# Mutating a minibinder against a DUF3575 domain-containing protein

Target, a DUF3575 domain-containing protein from Flavobacteriaceae: MKKIMLILLFLSFILNGHAQDETNKLKLHSISLAPLNLYFANRDGGFVVNLDVGFNYGKHIFKVYAGQGSQFKINFIGEAIQDSFDEYNIMYGRELQINEWLHIDFFGGLGFFNFKYDENSRREYTKGSVGLPLQSKIRFNINKNVALGLQLHSNINSATSIYQPGIFVQWRL

Starting minibinder, 76 residues: DPPSSDDLRRLVDDAFRALRRLRDDDDDDDDGDPSSPPSLAISAFDALFRLHFVIIEALENGDPDVVADIVRRLLA

Structure prediction before any mutation:
């Protein structure tokens, strides 16, 4: 009860601050693609791809993120299966300019994390979890509309926490 | 074996100190090589990477005060 009232008061304060001009509207900010990253978990690792779409409200960046990964597994005699996961997140963050060409971006949020695995004989099990994504980027602006860089994306969850170092390409609008 | 709250705070302070050096607009960069973009990028990566994992550690250990401090300093 009291927590809900505090949230409403906080939102009311933010909304009052935006009653100025048209530049304080939610706008499409960016699209980012990580075409081939690695991930590491407690017991395995593999490849992952992810995509996000960002929207800004002033300095506040909100992202919708989707990612999918599969472990590498070497085929042997017998039943080798690949573990896989999907994650779908809503994230908030800020961008920090170091200089004209170098930026640091930092995001966190909430999402759904789905882990698929097979224990032995082609029995597929799925475990879903709420996930806590955390993402850090070093961004190099090539021009006004294109950036690339290095990102580290982590997801803390009860199914299998993952850590994804890699590269990204970003189209900025 | 879990890190203490004091250990995490020291790591946070070190990471933000490194970030502040990167953002220092004081153009006394004869010690640094300002025409050396890879060195600056490596320093930025090191600082950000350290901060990223300190936040992870604080979240896993359930230390909300450390996380709140980091968020506050990032948003400032």
């Amino acid at each position: 009860m009291k927590k809900i009232m505090l949230i409403l008061l906080f939102l009311s304060f933010i909304l009052n601050g935006h009653a100025q001009d048209e530049t304080n509207k939610l706008k499409l900010h960016s699209i980012s693609l990580a075409p081939l990253n690695l991930y590491f978990a407690n017991r395995d690792g593999g490849f992952v791809v992810n995509l996000d779409v960002g929207f800004n409200y002033g300095k506040h960046i909100f992202k919708v993120y989707a990612g999918q990964g599969s472990q590498f597994k070497i085929n042997f005699i017998g039943e080798a299966i690949q573990d896989s996961f999907d994650e779908y997140n809503i994230m908030y963050g800020r961008e920090l300019q170091i200089n004209e060409w170098l930026h640091i971006d930092f995001f966190g949020g909430l999402g759904f994390f789905n882990f698929k695995y097979d224990e032995n004989s082609r029995r597929e099990y799925t475990k879903g979890s709420v996930g806590l994504p955390l993402q850090s980027k070093i961004r190099f602006n090539i021009n006004k509309n294109v950036a690339l860089g290095l990102q580290l994306h982590s997801n803390i969850n009860s199914a299998t926490s993952i850590y994804q170092p890699g590269i990204f390409v970003q189209w900025r609008l | 074996d879990p890190p203490s709250s004091d250990d995490l705070r020291r790591l946070v302070d070190d990471a933000f100190r490194a970030l502040r050096r990167l953002r220092d607009d004081d153009d006394d960069d004869d010690d640094g090589d300002p025409s050396s973009p890879p060195s600056l990028a490596i320093s930025a990566f090191d600082a950000l990477f350290r901060l990223h994992f300190v936040i992870i550690e604080a979240l896993e250990n359930g230390d909300p005060d450390v996380v709140a401090d980091i968020v506050r300093r990032l948003l400032a």

The site lies mostly on the target's β-strands. It is rich in hydrophobic side chains, including Ile98, Ile104, Phe106, Leu134, Ile138 and Leu152, with the polar Ser136 and Ser154 among them. The binder lays helix 2 across this surface, with further contacts from helices 1 and 3.

All structures and binding effects here are computed predictions, not measurements. Each step mutates the parent, meaning the best design so far, and is compared with it.

## Step 1: F45N

Q: Is F45N likely to be harmful to binding?

A: No, it is likely neutral, and the parent stays. In binder helix 2, Phe45 rests against the target's Ile138 and Leu150, whereas asparagine reaches only Ile138. New contacts from binder Leu19 to target Ile104 and from binder Phe49 to target Ser136 may offset the loss of the ring.

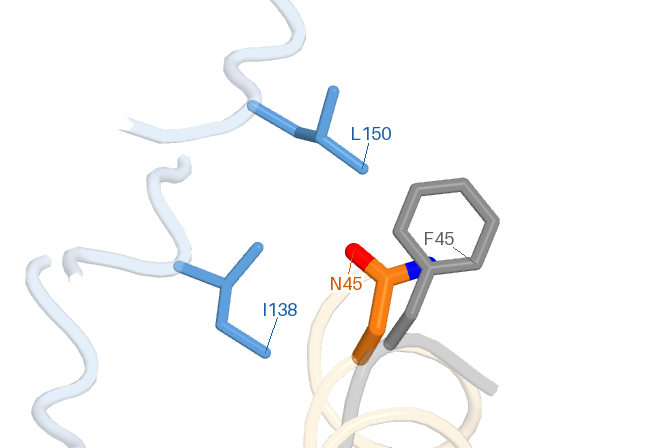
F45N beside target Ile138 and Leu150, with the old side chain in gray, the new one in orange and target residues in blue. Only one of the repeated predictions is pictured each time, with dashes for its possible hydrogen bonds; some don't hold up in repeat predictions, and the text doesn't count them.

## Step 2: H52V/F53Y

Q: Does H52V/F53Y compromise predicted binding relative to the parent?

A: Yes, severely, and both mutations are dropped. In the parent's helix 2, His52 lies against target Leu134, Gln135, Ser136 and Leu152 and hydrogen-bonds to Ser136 and Ser154. Binder Phe53 meets target Leu152 and Tyr163. The variant cannot be placed reliably on the target. Valine's inability to form side-chain hydrogen bonds is a plausible cause, but the added tyrosine hydroxyl may also contribute.

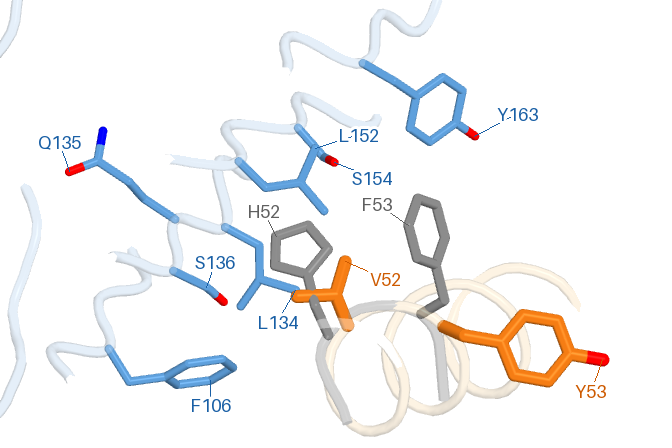
H52V/F53Y laid onto the parent's pose, near target Leu134, Ser136, Leu152, Ser154 and Tyr163.

## Step 3: H52I

Q: Is the H52I variant predicted to lose affinity for the target?

A: Yes, a large loss is predicted, so the parent is kept. Replacing binder His52 alone is enough to leave the binding mode uncertain. Isoleucine could suit the target's nearby leucines, but it offers nothing to the hydroxyls of Ser136 and Ser154, which suggests that histidine's polar ring matters.

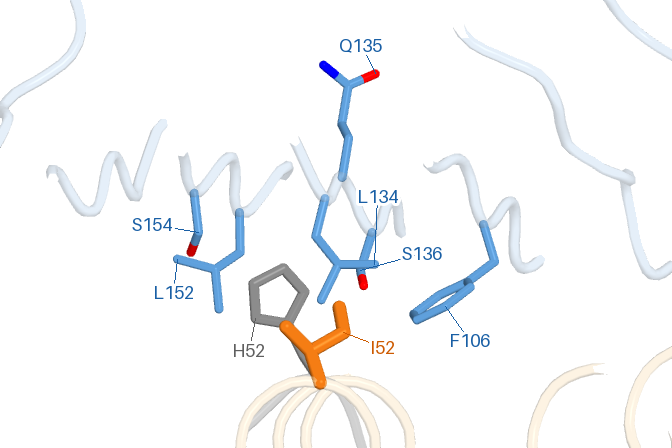
H52I laid onto the parent's pose, near target Leu134, Ser136, Leu152 and Ser154.

## Step 4: L22Y

Q: Is L22Y likely to harm binding?

A: Yes, it is likely harmful, and leucine stays. Leu22 in binder helix 1 makes a nonpolar contact with target Ile98. Tyrosine's longer, hydroxyl-tipped side chain may fit poorly there, though the variant yields no dependable model of the complex to confirm this.

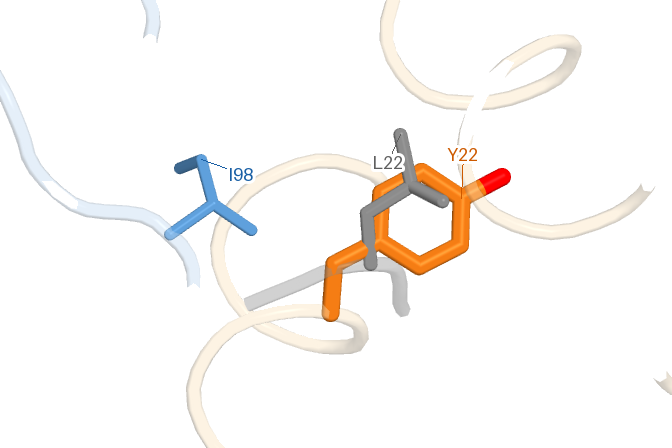
L22Y beside target Ile98.

## Step 5: L19F

Q: Does L19F compromise modelled binding relative to the parent?

A: No, it roughly matches the parent, which stays. Leu19 in binder helix 1 only grazes target Ile104, while phenylalanine settles against both Leu96 and Ile104. Meanwhile, binder Arg23 loses its contact with target Ile98, so the gain and loss may cancel.

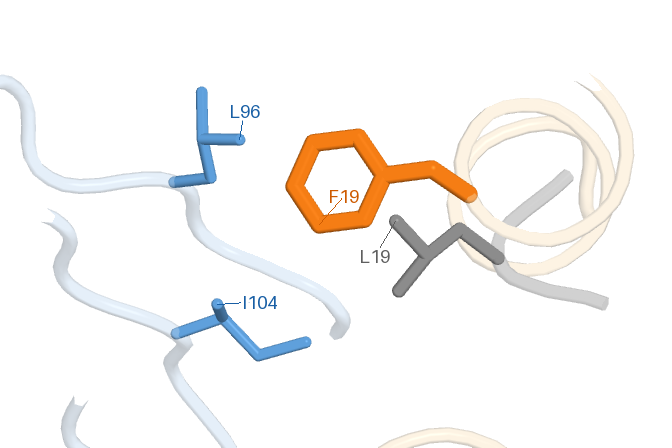
L19F beside target Leu96 and Ile104.

## Step 6: I55L

Q: Is the I55L variant expected to lose affinity?

A: No, it gains predicted affinity and becomes the parent. Both isomers at this helix 2 position touch target Phe106 and Leu134, and binder Glu60 loses its hydrogen bond to target Tyr163, so the contacts do not explain the gain. Leucine generally suits a helix better than β-branched isoleucine, which may help.

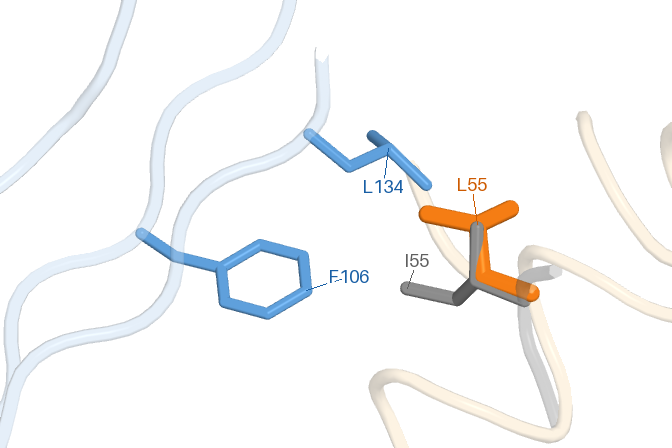
I55L beside target Phe106 and Leu134.

## Step 7: L48A

Q: Is L48A likely to be harmful to binding?

A: No, it is likely beneficial, and it joins I55L in the parent. Leu48 in binder helix 2 contacts target Ile104, Ser136 and Ile138, whereas alanine contacts Ile104 and Phe106. Binder Ala44 now reaches target Leu102 and Ile104, and binder Leu22 regains target Ile98, although binder Leu55 leaves target Phe106. The smaller side chain may let the helix sit more snugly on the strands.

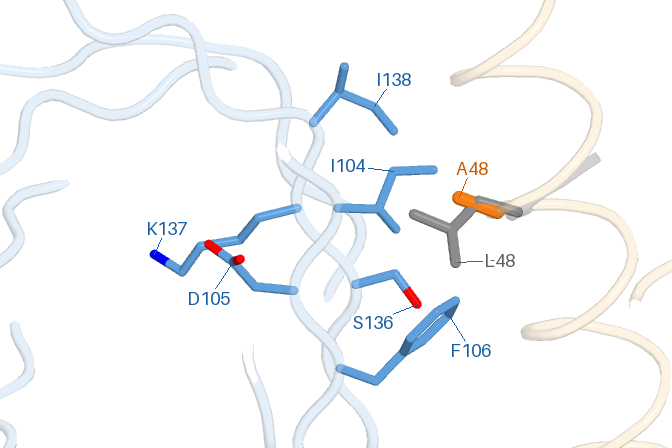
L48A among target Ile104, Phe106, Ser136 and Ile138.

## Step 8: D26S/P64L

Q: Does D26S/P64L compromise predicted binding?

A: No, it is an improvement, and both mutations are carried forward. Asp26 in binder helix 1 has no stable contact with the target, while serine hydrogen-bonds to the backbone of target Ile98. Position 64 in binder helix 3 makes no lasting contact as proline or leucine, and binder Leu40 loses touch with target Leu102. The new hydrogen bond is an appealing explanation, but removing a proline could also steady helix 3, and neither mutation is tested alone.

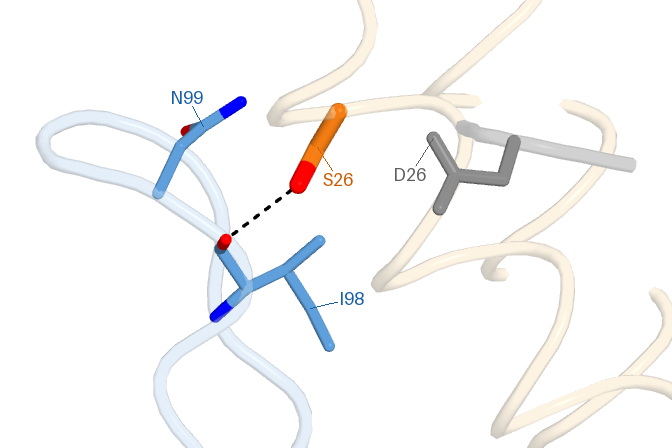
D26S near target Ile98 and Asn99, with the old binder laid onto the new pose.

## Step 9: H52T/L74K

Q: Is the H52T/L74K variant predicted to lose affinity?

A: Yes, computed affinity falls sharply, and the parent stays. No reliable bound arrangement emerges. Threonine is polar but may be too short to replace binder His52 between target Ser136 and Ser154. In helix 3, lysine puts a charge where binder Leu74 meets target Phe106. Either mutation could be damaging.

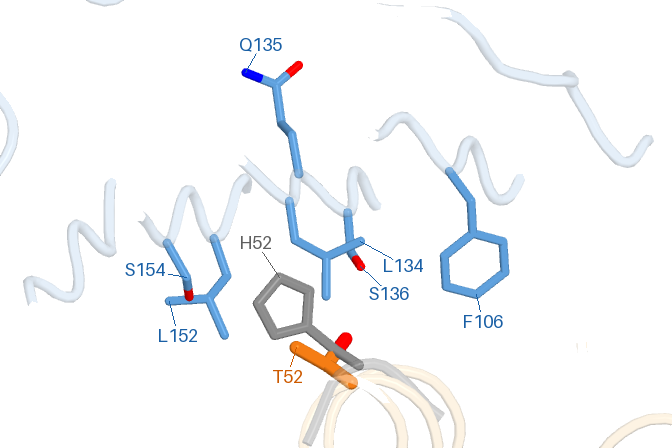
H52T laid onto the parent's pose, near target Leu134, Ser136, Leu152 and Ser154.

## Step 10: L22I/L74F

Q: Is L22I/L74F likely to harm binding?

A: Yes, it is likely harmful, and neither mutation is kept. Binder residue 22 still touches target Ile98, and binder Phe74 adds target Arg94 to the existing Phe106 contact. Binder Leu40 and Phe45 pick up target Leu102 and Leu150, respectively, while binder Ala44 loses target Ile138. Added contacts need not mean a better fit, and these do not reveal which mutation is responsible.

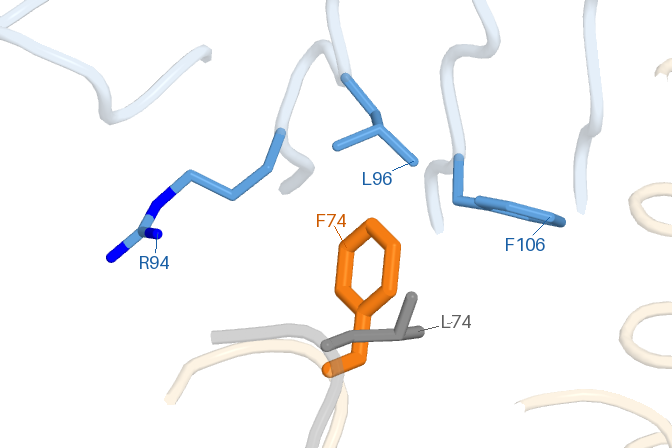
L74F beside target Arg94, Leu96 and Phe106.

## Step 11: I56A

Q: Does I56A compromise computed binding relative to the parent?

A: No, it about matches the parent, which is retained. Ile56 in binder helix 2 touches target Leu134, Ser154, Ile156 and Tyr163, and alanine keeps only Tyr163. Well connected as it looks, the larger side chain apparently contributes little on balance.

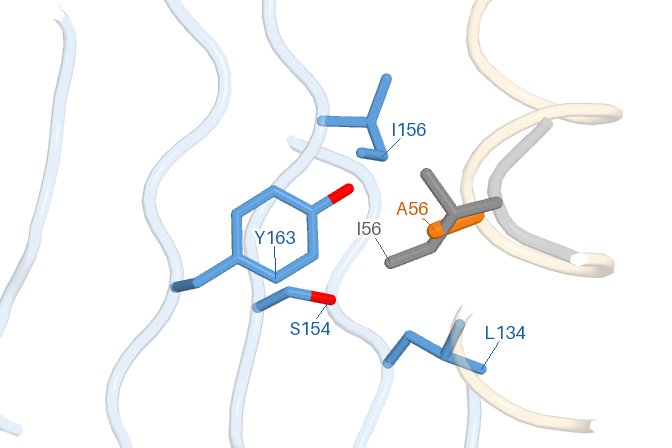
I56A beside target Leu134, Ser154, Ile156 and Tyr163.

## Step 12: H52L

Q: Is the H52L variant expected to lose affinity?

A: Yes, the expected loss is large, and binder His52 stays. The variant has no trustworthy placement on the target. Leucine favors helices and is not β-branched, so the setbacks at this position probably go beyond helix stability. Losing histidine's hydrogen bonds to target Ser136 and Ser154 is the likelier common cause.

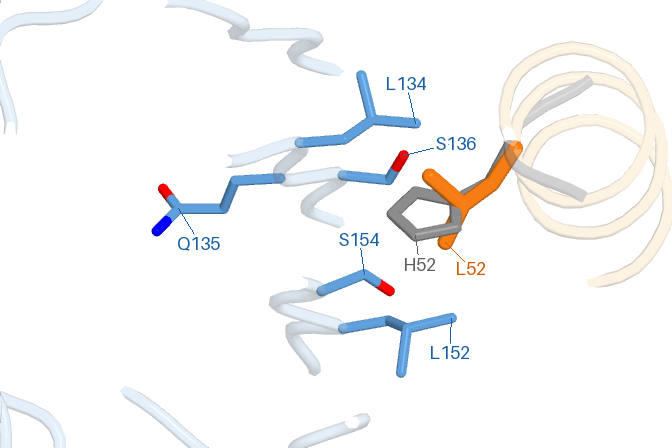
H52L laid onto the parent's pose, near target Leu134, Gln135, Ser136, Leu152 and Ser154.

## Step 13: I56M/L75W

Q: Is I56M/L75W likely to be harmful to binding?

A: No, it is likely neutral, and the parent is unchanged. Binder Met56 keeps isoleucine's partners. In helix 3, binder Trp75 retains leucine's contacts with target Tyr92 and Arg94 and adds Gly93. Hydrogen bonds also appear from binder Ser26 to target Asn99 and from binder Glu60 to target Ser161, without a net predicted benefit. Both mutated positions seem to accept other hydrophobic side chains.

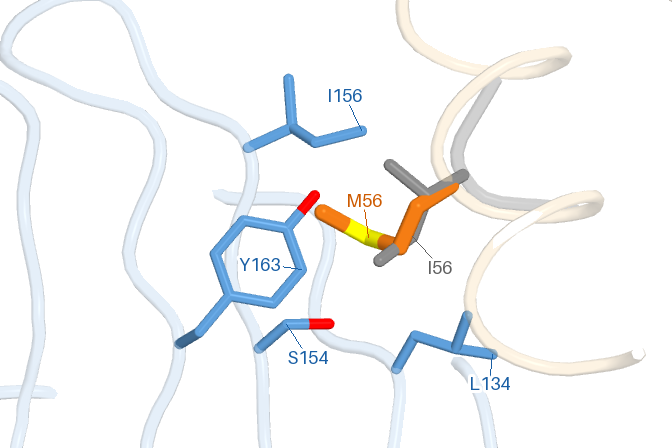
I56M beside target Leu134, Ser154, Ile156 and Tyr163.

## Step 14: L51H

Q: Does L51H compromise predicted binding relative to the parent?

A: Yes, it does, so leucine is retained. Either side chain at this helix 2 position lies against target Phe106, while target Ile138 trades binder Ala44 for binder Phe45. Histidine is more polar and probably costs more to bury here, with no hydrogen bond to the target in return.

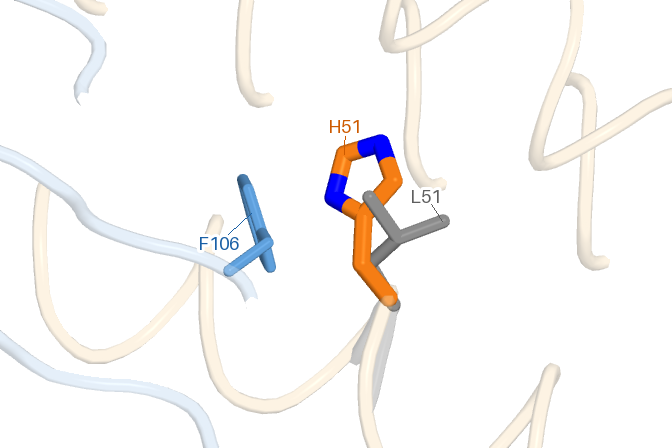
L51H beside target Phe106, with the old binder laid onto the new pose.

## Step 15: L74I

Q: Is the L74I variant predicted to lose affinity?

A: No, predicted affinity is about preserved, and the parent stays. Isoleucine in binder helix 3 meets target Phe106 just as leucine does. This contact appears to tolerate a change in branching when size and hydrophobic character are maintained.

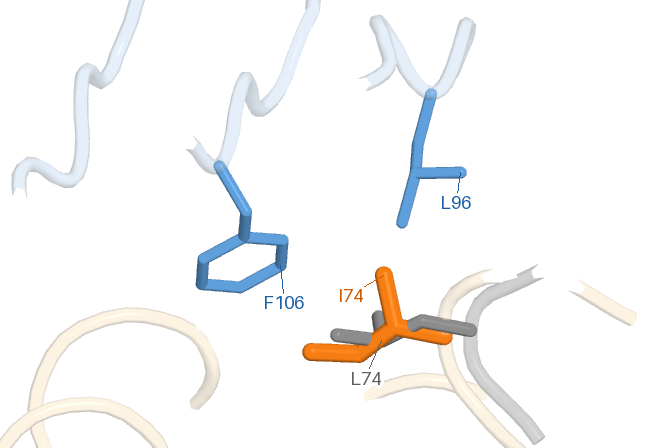
L74I beside target Leu96 and Phe106.

## Step 16: A48I/L75Q

Q: Is A48I/L75Q likely to harm binding?

A: Yes, it is likely very harmful, and the pair is dropped. In this parent, binder Ala48 touches only target Ile104, whereas isoleucine also reaches Phe106 and Ile138. Binder Ala44 loses target Leu102 and Ile138, as though the added bulk props up helix 2. Binder Gln75 replaces leucine's packing with a hydrogen bond to target Tyr92 and a backbone hydrogen bond with Arg94.

New links from binder Ser26 to target Asn99 and from binder Phe45 to target Ile138 do not compensate. Crowding at position 48 would agree with step 7, but the polar residue at 75 may share the blame.

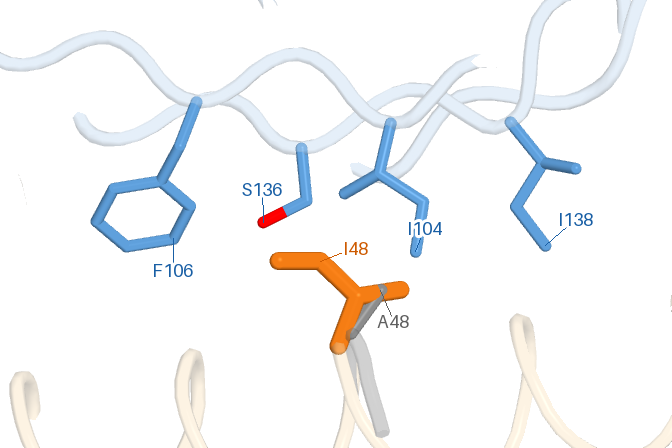
A48I among target Ile104, Phe106, Ser136 and Ile138, with the old binder laid onto the new pose.

## Step 17: P37A

Q: Does P37A compromise modelled binding?

A: No, it is about level with the parent, which is kept. Proline and alanine both rest against the target's loop residue Trp101 from early in binder helix 2. A small nonpolar surface seems sufficient, with or without proline's rigid ring.

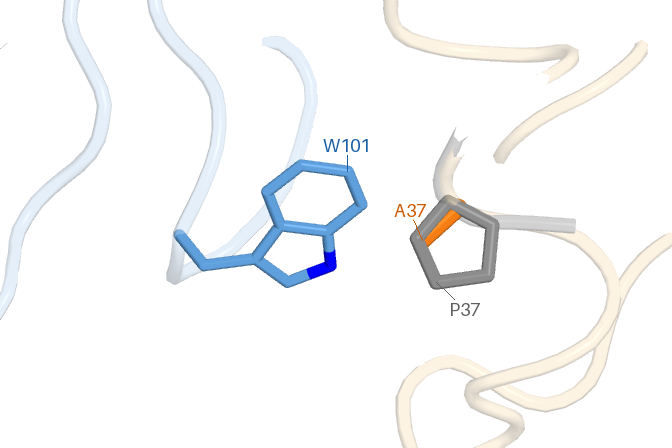
P37A beside target Trp101.

## Step 18: S26I/L75K

Q: Is the S26I/L75K variant expected to lose affinity?

A: Yes, predicted affinity drops steeply, and the parent stays. Binder Ile26 touches target Ile98 and Asn99 but lacks the hydroxyl for serine's hydrogen bond to the Ile98 backbone. Binder Lys75 gives up leucine's contacts with target Tyr92 and Arg94 and merely brushes target Phe13 and Asn16. Either loss could matter, and this step cannot separate them.

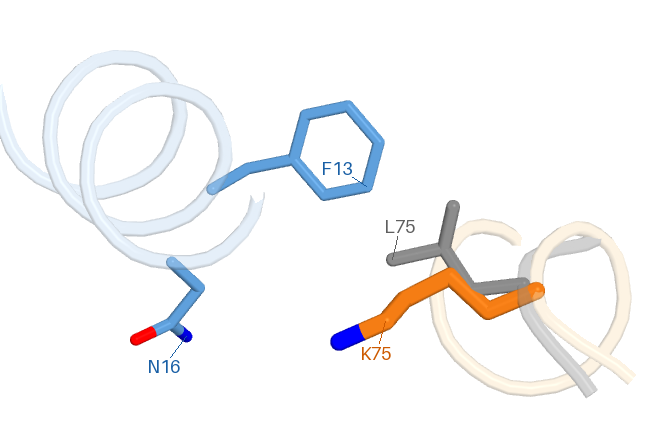
L75K near target Phe13 and Asn16, with the old binder laid onto the new pose.

## The resulting design

The best design carries D26S/L48A/I55L/P64L. It is predicted to bind far better than the starting design, and its interface is modelled with confidence.

Final sequence: DPPSSDDLRRLVDDAFRALRRLRDDSDDDDDGDPSSPPSLAISAFDAAFRLHFVLIEALENGDLDVVADIVRRLLA

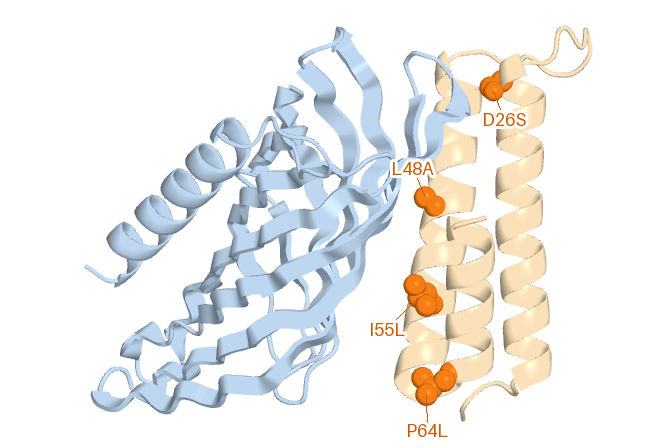
The whole final complex, with the target in pale blue, the binder in pale orange and the side chains that differ from the start as orange spheres.

## What this target wants from a binder

The predictions most clearly favor histidine at binder position 52, hydrogen-bonded to target Ser136 and Ser154 in otherwise largely hydrophobic surroundings. Around it, they favor nonpolar side chains on helix 2: Leu51 against target Phe106, Leu55 against target Leu134, and a small Ala48 against target Ile104, which may let binder Ala44 sit close as well.

On the flanking helices, the favored design places binder Leu22 against target Ile98, leucine or isoleucine at binder position 74 against target Phe106, and a hydrophobic residue at binder position 75 against target Tyr92 and Arg94. Binder Ser26 bonds to the target backbone, though its predicted benefit is seen only together with Leu64. Binder positions 19, 37, 45 and 56 tolerate the substitutions tried.

The predictions argue against replacing binder His52, placing tyrosine at 22 or histidine at 51, and adding bulk at 48. Lysine or phenylalanine at 74, glutamine or lysine at 75, and isoleucine at 22 or 26 also call for caution, although each is tested only alongside another mutation.